Researcher: The binder covers a surface of a bacterial nucleotidyltransferase where a largely hydrophobic helix face lies beside a strand carrying an aspartate. It is an 88-residue helical minibinder.

Target sequence: MKRQEVLHTLVQHRHELAEMKVRSLAIFGSVARDEAVASSDVDVLVEFDEQAQVGLFHLIGVKQYLENLLHCTVDLGTPDTLREPIRTQALKESIRVA

Starting binder: SKEDEILIKKTKYALYVFQTTSEENAIIYFLLFMEALPEIKKVLVKENRKLYLKVLKALYKLAKKYADEYIEFAEAKKKLEKEIKEYQ

Structure prediction before any mutation:
């Protein structure tokens, strides 16, 4: 899926994402660099509202929502658990939707 | 019960996600899975012990990988070893 298609779709649905306690969303990796191939996942970092108590099944629910929305596999993670040097690289190339 | 069936289906999918996500993202799924284990255990030990054991073994694999780097993973590794022995 092309970078601009992903960004447009996510921006269109930002209100629904906020209802799921998503404070911000960013894409990174091959889609963000516009280097994706047909088999590429969409790499997404999510930050939740500071007071949200997000469990396993809530995170999985956001992943499933995004996969249904984008019609492709989404590899969903959070920036606070990324390790260096990958964290810096992902945040540098990330494109925020919110 | 219906709620039990839903939890089993969600757990199967969560295990799939945990096993197929990138190594970078596996840590958040590990942490949340460990938090969910007591809830999962209450149902799966009775209703799908084989799936419970699969979850434990998948978490153990990652816990072993990071146990020398992080105390939380070393603690989880010990807890998971005990639990696997109990139910295998």
């Amino acid at each position: 899926m092309k970078r601009q298609e992903v960004l447009h779709t996510l921006v269109q649905h930002r209100h629904e994402l906020a209802e799921m306690k998503v404070r911000s969303l960013a894409i990174f990796g091959s889609v963000a660099r516009d280097e994706a191939v047909a088999s590429s996942d969409v790499d997404v970092l999510v930050e939740f509202d500071e007071q949200a108590q997000v469990g396993l099944f809530h995170l999985i629910g956001v992943k499933q929502y995004l996969e249904n929305l984008l019609h492709c596999t989404v590899d969903l993670g959070t920036p606070d658990t990324l390790r260096e040097p990958i964290r810096t690289q992902a945040l540098k190339e990330s494109i925020r939707v919110a | 019960s219906k709620e039990d069936e839903i939890l089993i289906k969600k757990t199967k999918y969560a295990l799939y996600v945990f096993q197929t996500t990138s190594e970078e993202n596996a840590i958040i799924y590990f942490l949340l899975f460990m938090e969910a284990l007591p809830e999962i255990k209450k149902v799966l030990v009775k209703e799908n012990r084989k799936l419970y054991l699969k979850v434990l073994k998948a978490l153990y694999k990652l816990a072993k990988k990071y146990a020398d780097e992080y105390i939380e993973f070393a603690e989880a590794k010990k807890k998971l070893e005990k639990e696997i022995k109990e139910y295998q």

Modeller: Structures and effects alike are computed predictions, with no lab measurement behind them. Each round is compared with the reference, the best design so far.

Researcher: Does the N25Q variant bind more tightly or more loosely than the reference?

Modeller: Far more loosely, by prediction. Binder Asn25, on helix 2, hydrogen-bonds to target Asp75 and rests against Gly77. Glutamine bonds to the target's Leu76 backbone instead, while binder Thr21 and Ser22 lose hydrogen bonds to Asp75. Its extra methylene probably upsets this polar cluster.

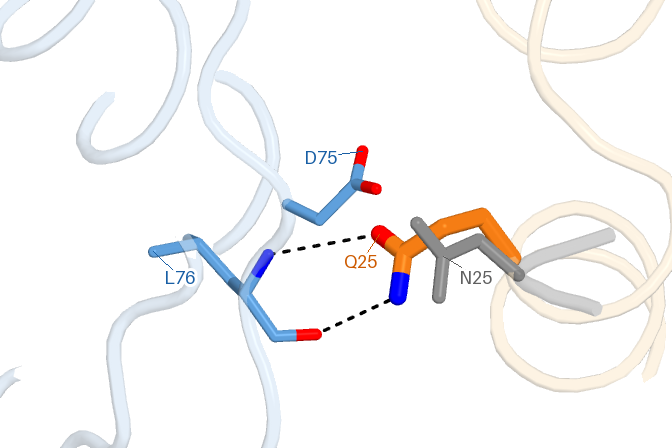
N25Q near target Asp75 and Leu76, with the old binder laid onto the new pose, the old side chain gray, the new one orange and target residues blue. In every panel, a dashed line is a polar contact in that particular model; only those that persist from model to model count as bonds in the text.

Researcher: Is T11Y with A14I favourable or unfavourable for binding?

Modeller: Strongly unfavourable, as modelled. Both new helix 1 side chains contact target Phe57, but binder Leu7 and Ile40 lose that ring, and binder Ala36 loses target Leu56. The added bulk may displace existing packing, though neither substitution can be singled out.

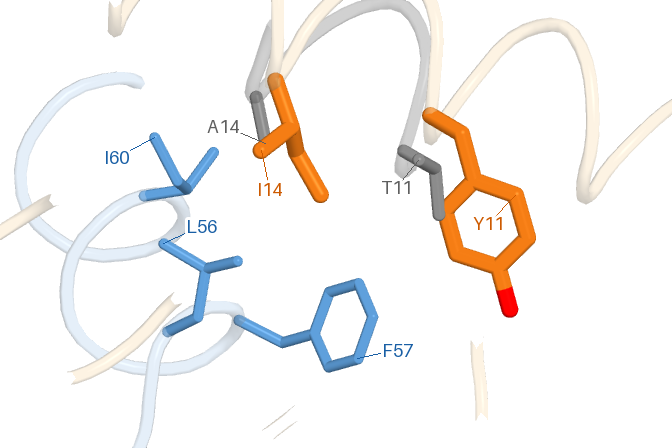
T11Y and A14I beside target Leu56, Phe57 and Ile60.

Researcher: Is the variant with E24P and E75K a stronger or weaker binder?

Modeller: Much weaker, in the prediction. Binder Glu24 lies against target Ile86, whereas proline only grazes Thr81 and Leu82. Hydrogen bonds from binder Thr21 and Tyr29 to the target strand disappear. Binder position 75 makes no lasting contact either way.

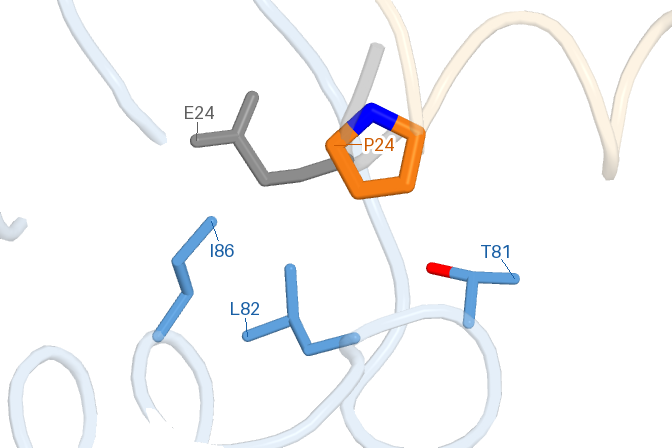
E24P near target Thr81, Leu82 and Ile86.

Researcher: What's the binding outcome of E24Q?

Modeller: A predicted improvement, making this the reference. Glutamine keeps target Ile86 and adds Leu82. A neutral amide plausibly suits these hydrophobic neighbours better than a carboxylate, which is costly to strip of water.

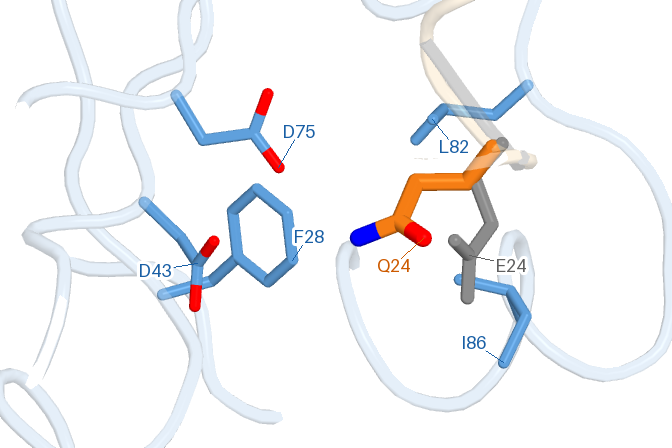
E24Q among target Phe28, Asp43, Asp75, Leu82 and Ile86.

Researcher: Is the E35A variant worse at binding than the reference?

Modeller: No, they're predicted to be comparable, so the reference stands. Binder Glu35 only brushes target Val54 and Gly55, so probably little is lost when alanine falls out of reach. Binder Gln24 picks up target Phe28, without evident benefit.

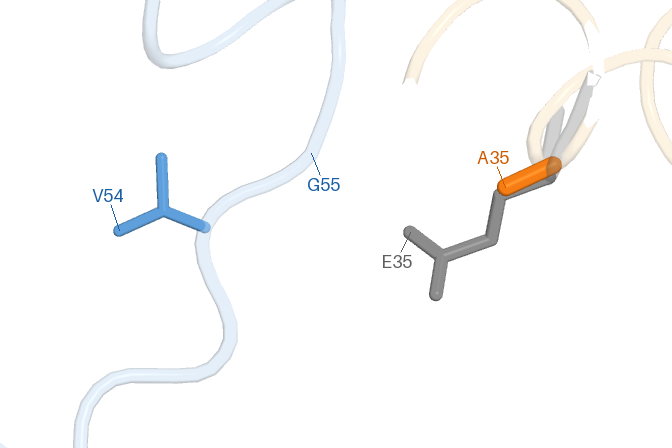
E35A near target Val54 and Gly55.

Researcher: Were the binder to carry Y29R and F33L, how would it fare?

Modeller: Likely far worse, with no reliable placement predicted. In the reference, binder Tyr29 nestles against target Leu59, Ile60 and Leu76 and hydrogen-bonds to the Leu76 backbone, while binder Phe33 meets target Leu56. A charge seems ill suited to that greasy patch, but either substitution could contribute.

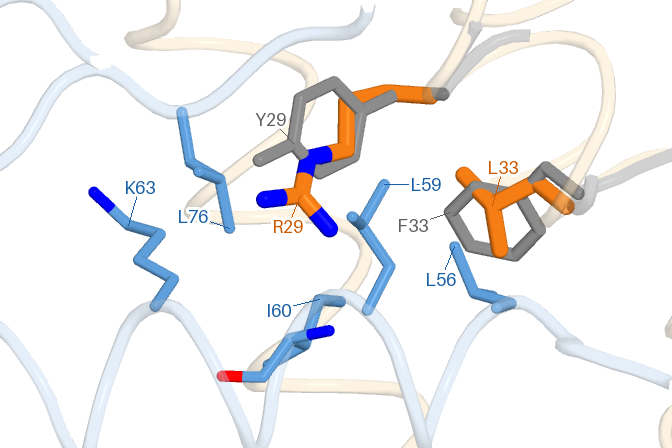
Y29R and F33L laid onto the earlier design's pose, near target Leu56, Leu59, Ile60 and Leu76.

Researcher: With Y13R and E75K, is binding tighter or looser?

Modeller: Neither; it is expected to bind about as well, and the reference stays. Binder Arg13 lies along target Ile60 and Gln64 as tyrosine does, presumably using its long aliphatic stem. Binder position 75 again has no settled contact.

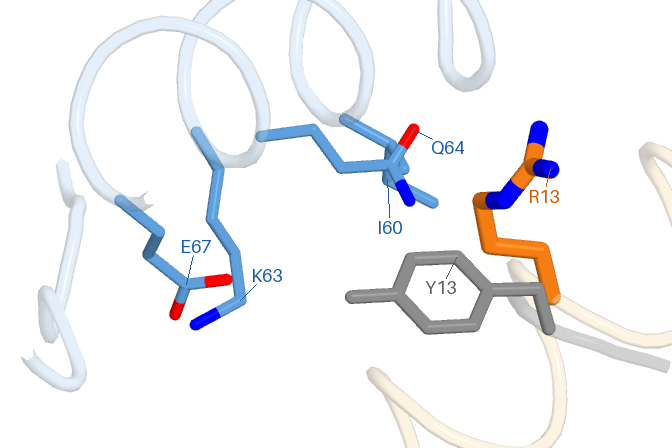
Y13R beside target Ile60, Lys63, Gln64 and Glu67.

Researcher: Is Q24P favourable or unfavourable?

Modeller: Very unfavourable, by prediction. Binder Gln24's packing against target Leu82 and Ile86 gives way to a glancing touch on Thr81. Binder Thr21 and Tyr29 again lose their hydrogen bonds to the strand, and binder Asn25 leaves target Gly77. Proline alone does this, perhaps because its rigid ring changes how the start of helix 2 sits.

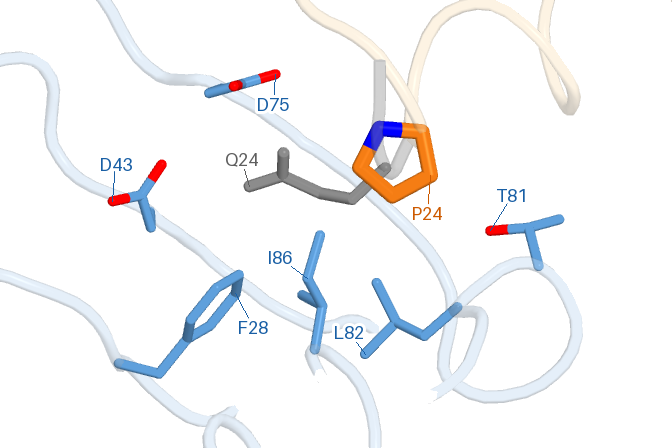
Q24P among target Phe28, Asp75, Thr81, Leu82 and Ile86.

Researcher: Is the F33V variant stronger or weaker than the reference?

Modeller: Far weaker, as computed, and its position on the target becomes uncertain. Binder Phe33 contacts target Leu56. Valine is shorter and less comfortable in a helix, so it may undermine that packing or the binder's own fold.

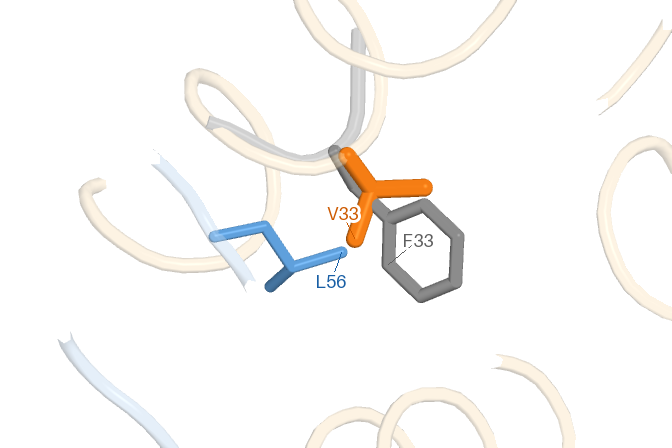
F33V beside target Leu56.

Researcher: What's the outcome of K10M with Y29L?

Modeller: A large predicted reduction, with no dependable pose to inspect. Binder Lys10 normally leans on target Phe57, and leucine cannot reproduce binder Tyr29's hydrogen bond to target Leu76. The missing hydroxyl is a plausible cause, but it isn't isolated.

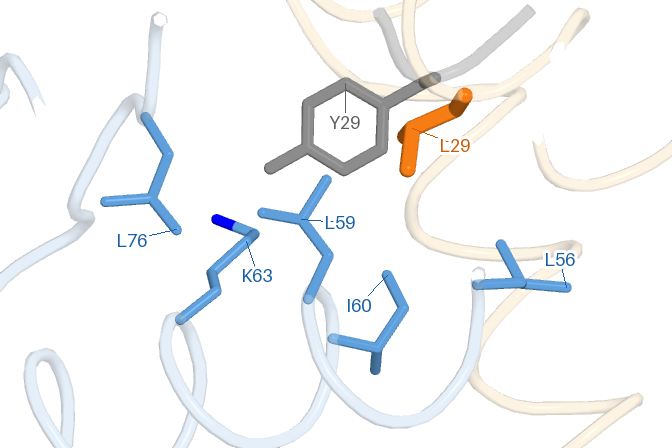
Y29L among target Leu56, Leu59, Ile60, Lys63 and Leu76.

Researcher: Is the variant with Y13V and Y29G worse at binding?

Modeller: Yes, far worse in the prediction, which cannot place it with confidence. Both binder tyrosines contact target Ile60 in the reference. Valine shortens one side chain and glycine removes the other, probably hollowing the interface and loosening helix 2.

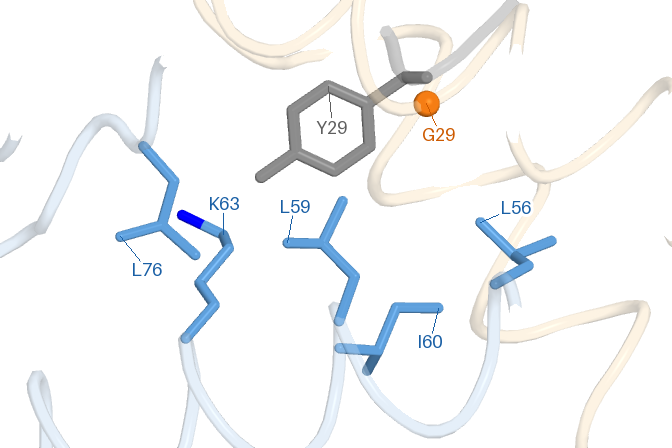
Y29G among target Leu56, Leu59, Ile60, Lys63 and Leu76.

Researcher: How would the binder fare with Y13R alone?

Modeller: Likely on par, by prediction, so it isn't carried forward. Arginine retains target Ile60 and Gln64 and adds a hydrogen bond to the latter. Binder Gln24 gains a bond to target Asp75 as binder Thr21 loses its own. A new hydrogen bond need not bring a net gain.

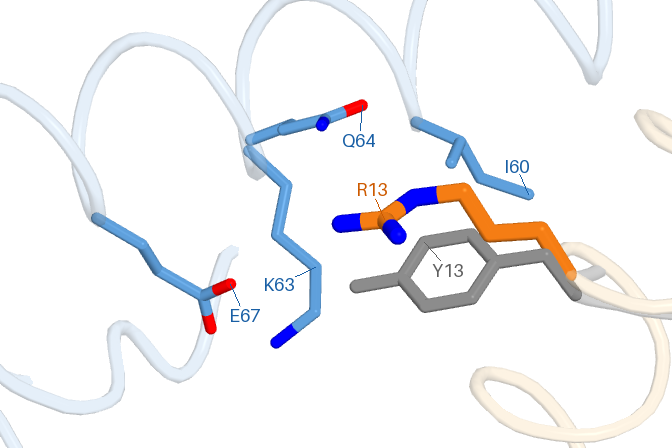
Y13R near target Ile60, Lys63, Gln64 and Glu67.

Researcher: Do T11W and I27T together make binding tighter or looser?

Modeller: Tighter, as modelled, and both enter the reference. Binder Trp11 rests against target Phe57, which threonine hardly reaches. Binder Thr27 keeps target Thr81 but gives up Arg83. Binder Ser22 and Asn25 gain backbone-mediated hydrogen bonds with target Asp75, while binder Thr21 loses its bond there. Target Leu82 and Leu56 also lose touch with binder Gln24 and Ala36, respectively.

Aromatic packing may help, but Tyr11 also reaches Phe57 in a pair that fares badly, so neither substitution earns sole credit.

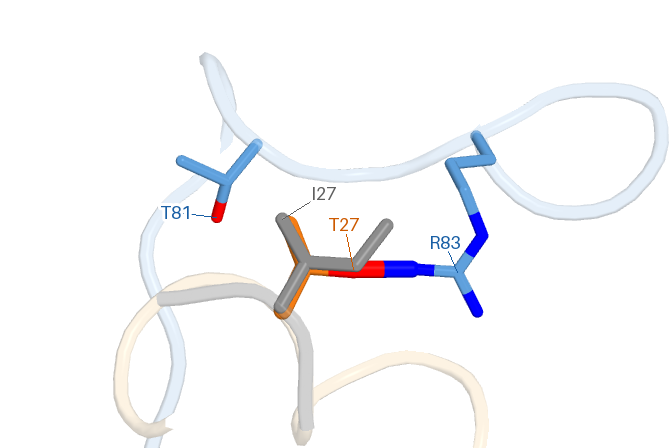
I27T beside target Thr81 and Arg83.

Researcher: Is T21I with K54R favourable or unfavourable?

Modeller: Favourable, by prediction, and both are carried forward. Binder Thr21, in a loop, by now only skims target Asp75. Isoleucine fits against both Asp75 and target Lys63, and binder Tyr29 gains packing against target Leu76. Binder position 54 has no stable contact before or after, so Ile21 is the likelier contributor, though that is an inference.

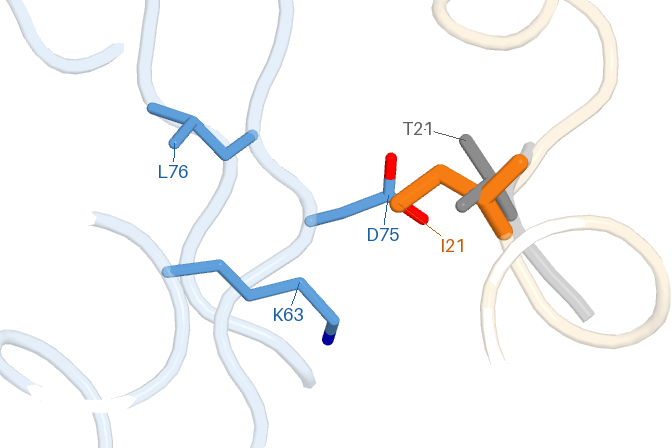
T21I near target Lys63, Asp75 and Leu76.

Researcher: Do I21K and I28L make a stronger or weaker binder?

Modeller: Much weaker, as computed. Lysine loses binder Ile21's hold on target Lys63 and Asp75, possibly repelled by Lys63. Binder Leu28 keeps target Leu59 and Thr81 and adds Gly77 and Thr78, and binder Gln24 gains a bond to Asp75. Yet binder Ser22 and Asn25 lose their backbone-mediated bonds with Asp75, as does binder Glu23 with target Arg83. The new contacts apparently fail to compensate.

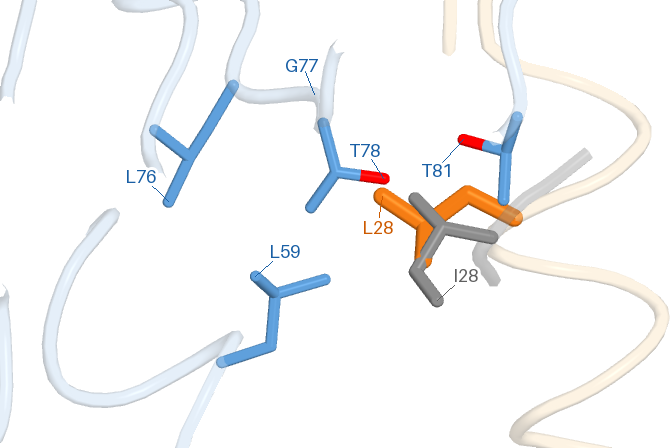
I28L among target Leu59, Leu76, Gly77, Thr78 and Thr81.

Researcher: What's the outcome of L7Y with F33L?

Modeller: A predicted reduction. Binder Tyr7 loses leucine's contact with target Phe57, while binder Leu33 still reaches target Leu56. Binder Ala14 shifts from Leu56 to Phe57, and binder Tyr29 and Leu32 lose target Ile60 and Leu59, respectively. Looser hydrophobic packing seems to outweigh a new hydrogen bond from binder Tyr13 to target Gln64.

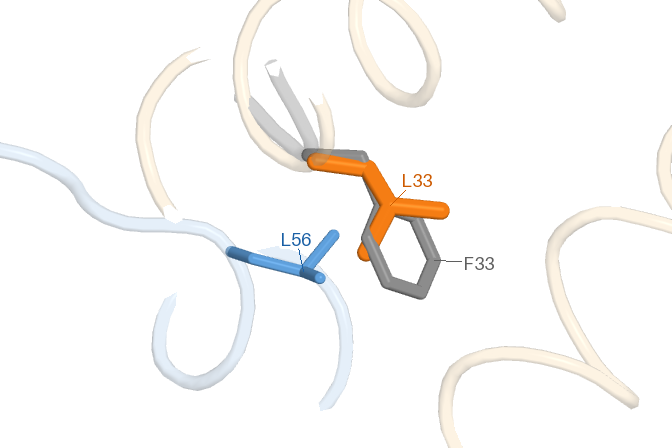
F33L beside target Leu56.

Researcher: Is the Y70L variant worse at binding?

Modeller: No, the predictions are comparable, and tyrosine stays. Either side chain at this binder loop position lies against target Arg83, suggesting that the contact needs no aromatic ring.

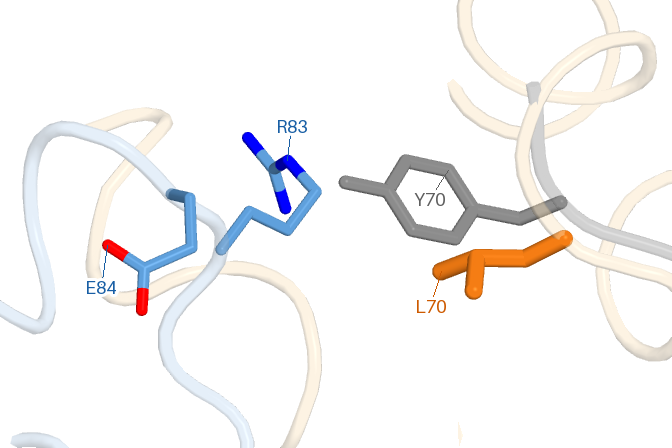
Y70L near target Arg83 and Glu84.

Researcher: Were the binder to carry K10I and S22G, how would it fare?

Modeller: Likely far worse; no trustworthy bound arrangement is predicted. Glycine removes the binder Ser22 hydroxyl that bonds to target Asp75 and may slacken the loop. Branched isoleucine may fit target Phe57 less well than binder Lys10's flexible chain. The effects can't be separated.

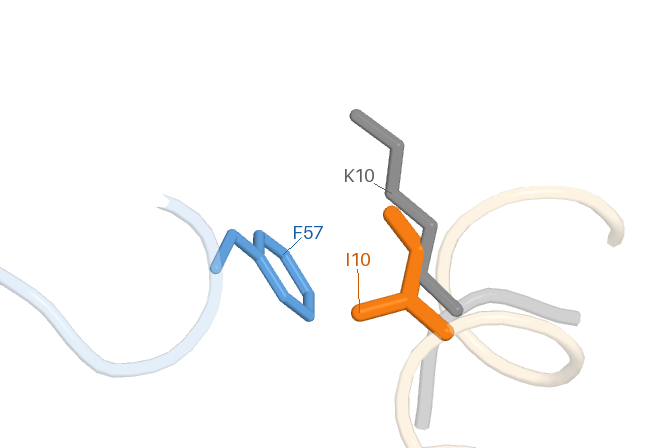
K10I laid onto the earlier design's pose, beside target Phe57.

Researcher: Does the Y13F variant bind more tightly or more loosely?

Modeller: Neither; it is predicted to bind about as well, leaving the reference unchanged. Phenylalanine preserves the packing against target Ile60 and Gln64, so binder Tyr13's hydroxyl appears dispensable.

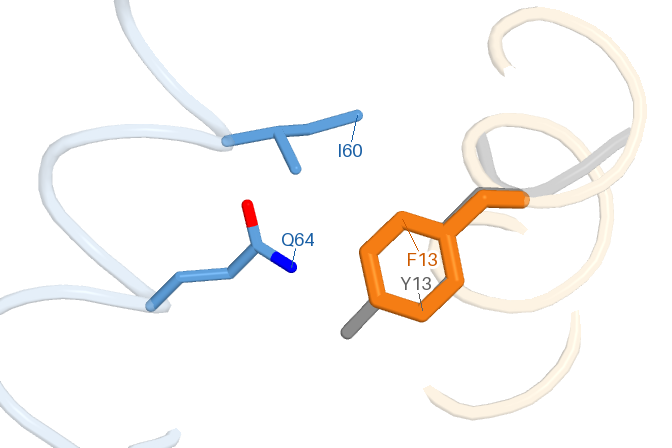
Y13F beside target Ile60 and Gln64.

Researcher: Which design comes out best overall?

Modeller: The one carrying T11W, T21I, E24Q, I27T and K54R. It is predicted to bind far better than the start, with a confidently modelled interface.

Final binder: SKEDEILIKKWKYALYVFQTISEQNATIYFLLFMEALPEIKKVLVKENRKLYLRVLKALYKLAKKYADEYIEFAEAKKKLEKEIKEYQ

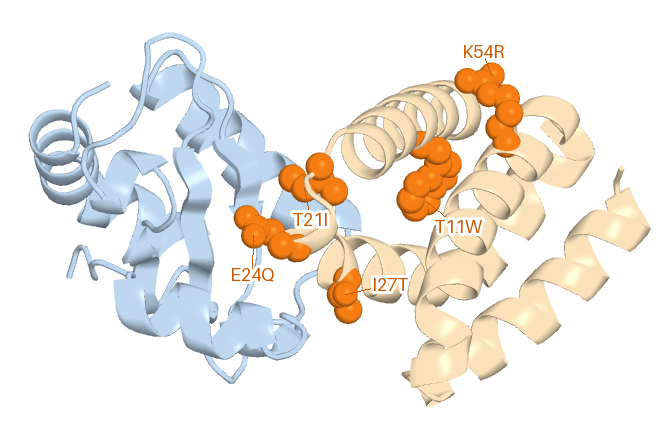
The whole final complex, with the target pale blue, the binder pale orange and side chains that differ from the start as orange spheres.

Researcher: What does this target want from a binder?

Modeller: The predictions favour hydrophobic cover for target Leu56, Phe57, Leu59 and Ile60. The binder supplies it through aromatic Tyr29 and Phe33, supported by Leu7, Trp11, small Ala14, Ile28, Leu32 and the stem of Lys10. Tyr29 also bonds to the target's Leu76 backbone.

Around target Asp75, they favour short polar side chains, binder Ser22 and Asn25, flanked by neutral Gln24 and probably hydrophobic Ile21. The evidence for binder Trp11, Ile21 and Thr27 comes only from paired substitutions. Binder positions 13, 35 and 70 tolerate the replacements tried.

The predictions argue against proline at binder position 24, the longer glutamine at 25 and valine at 33. Less directly, paired substitutions caution against replacing binder Tyr29, Lys10 or Ser22, enlarging Leu7 or Ala14, or putting lysine at 21.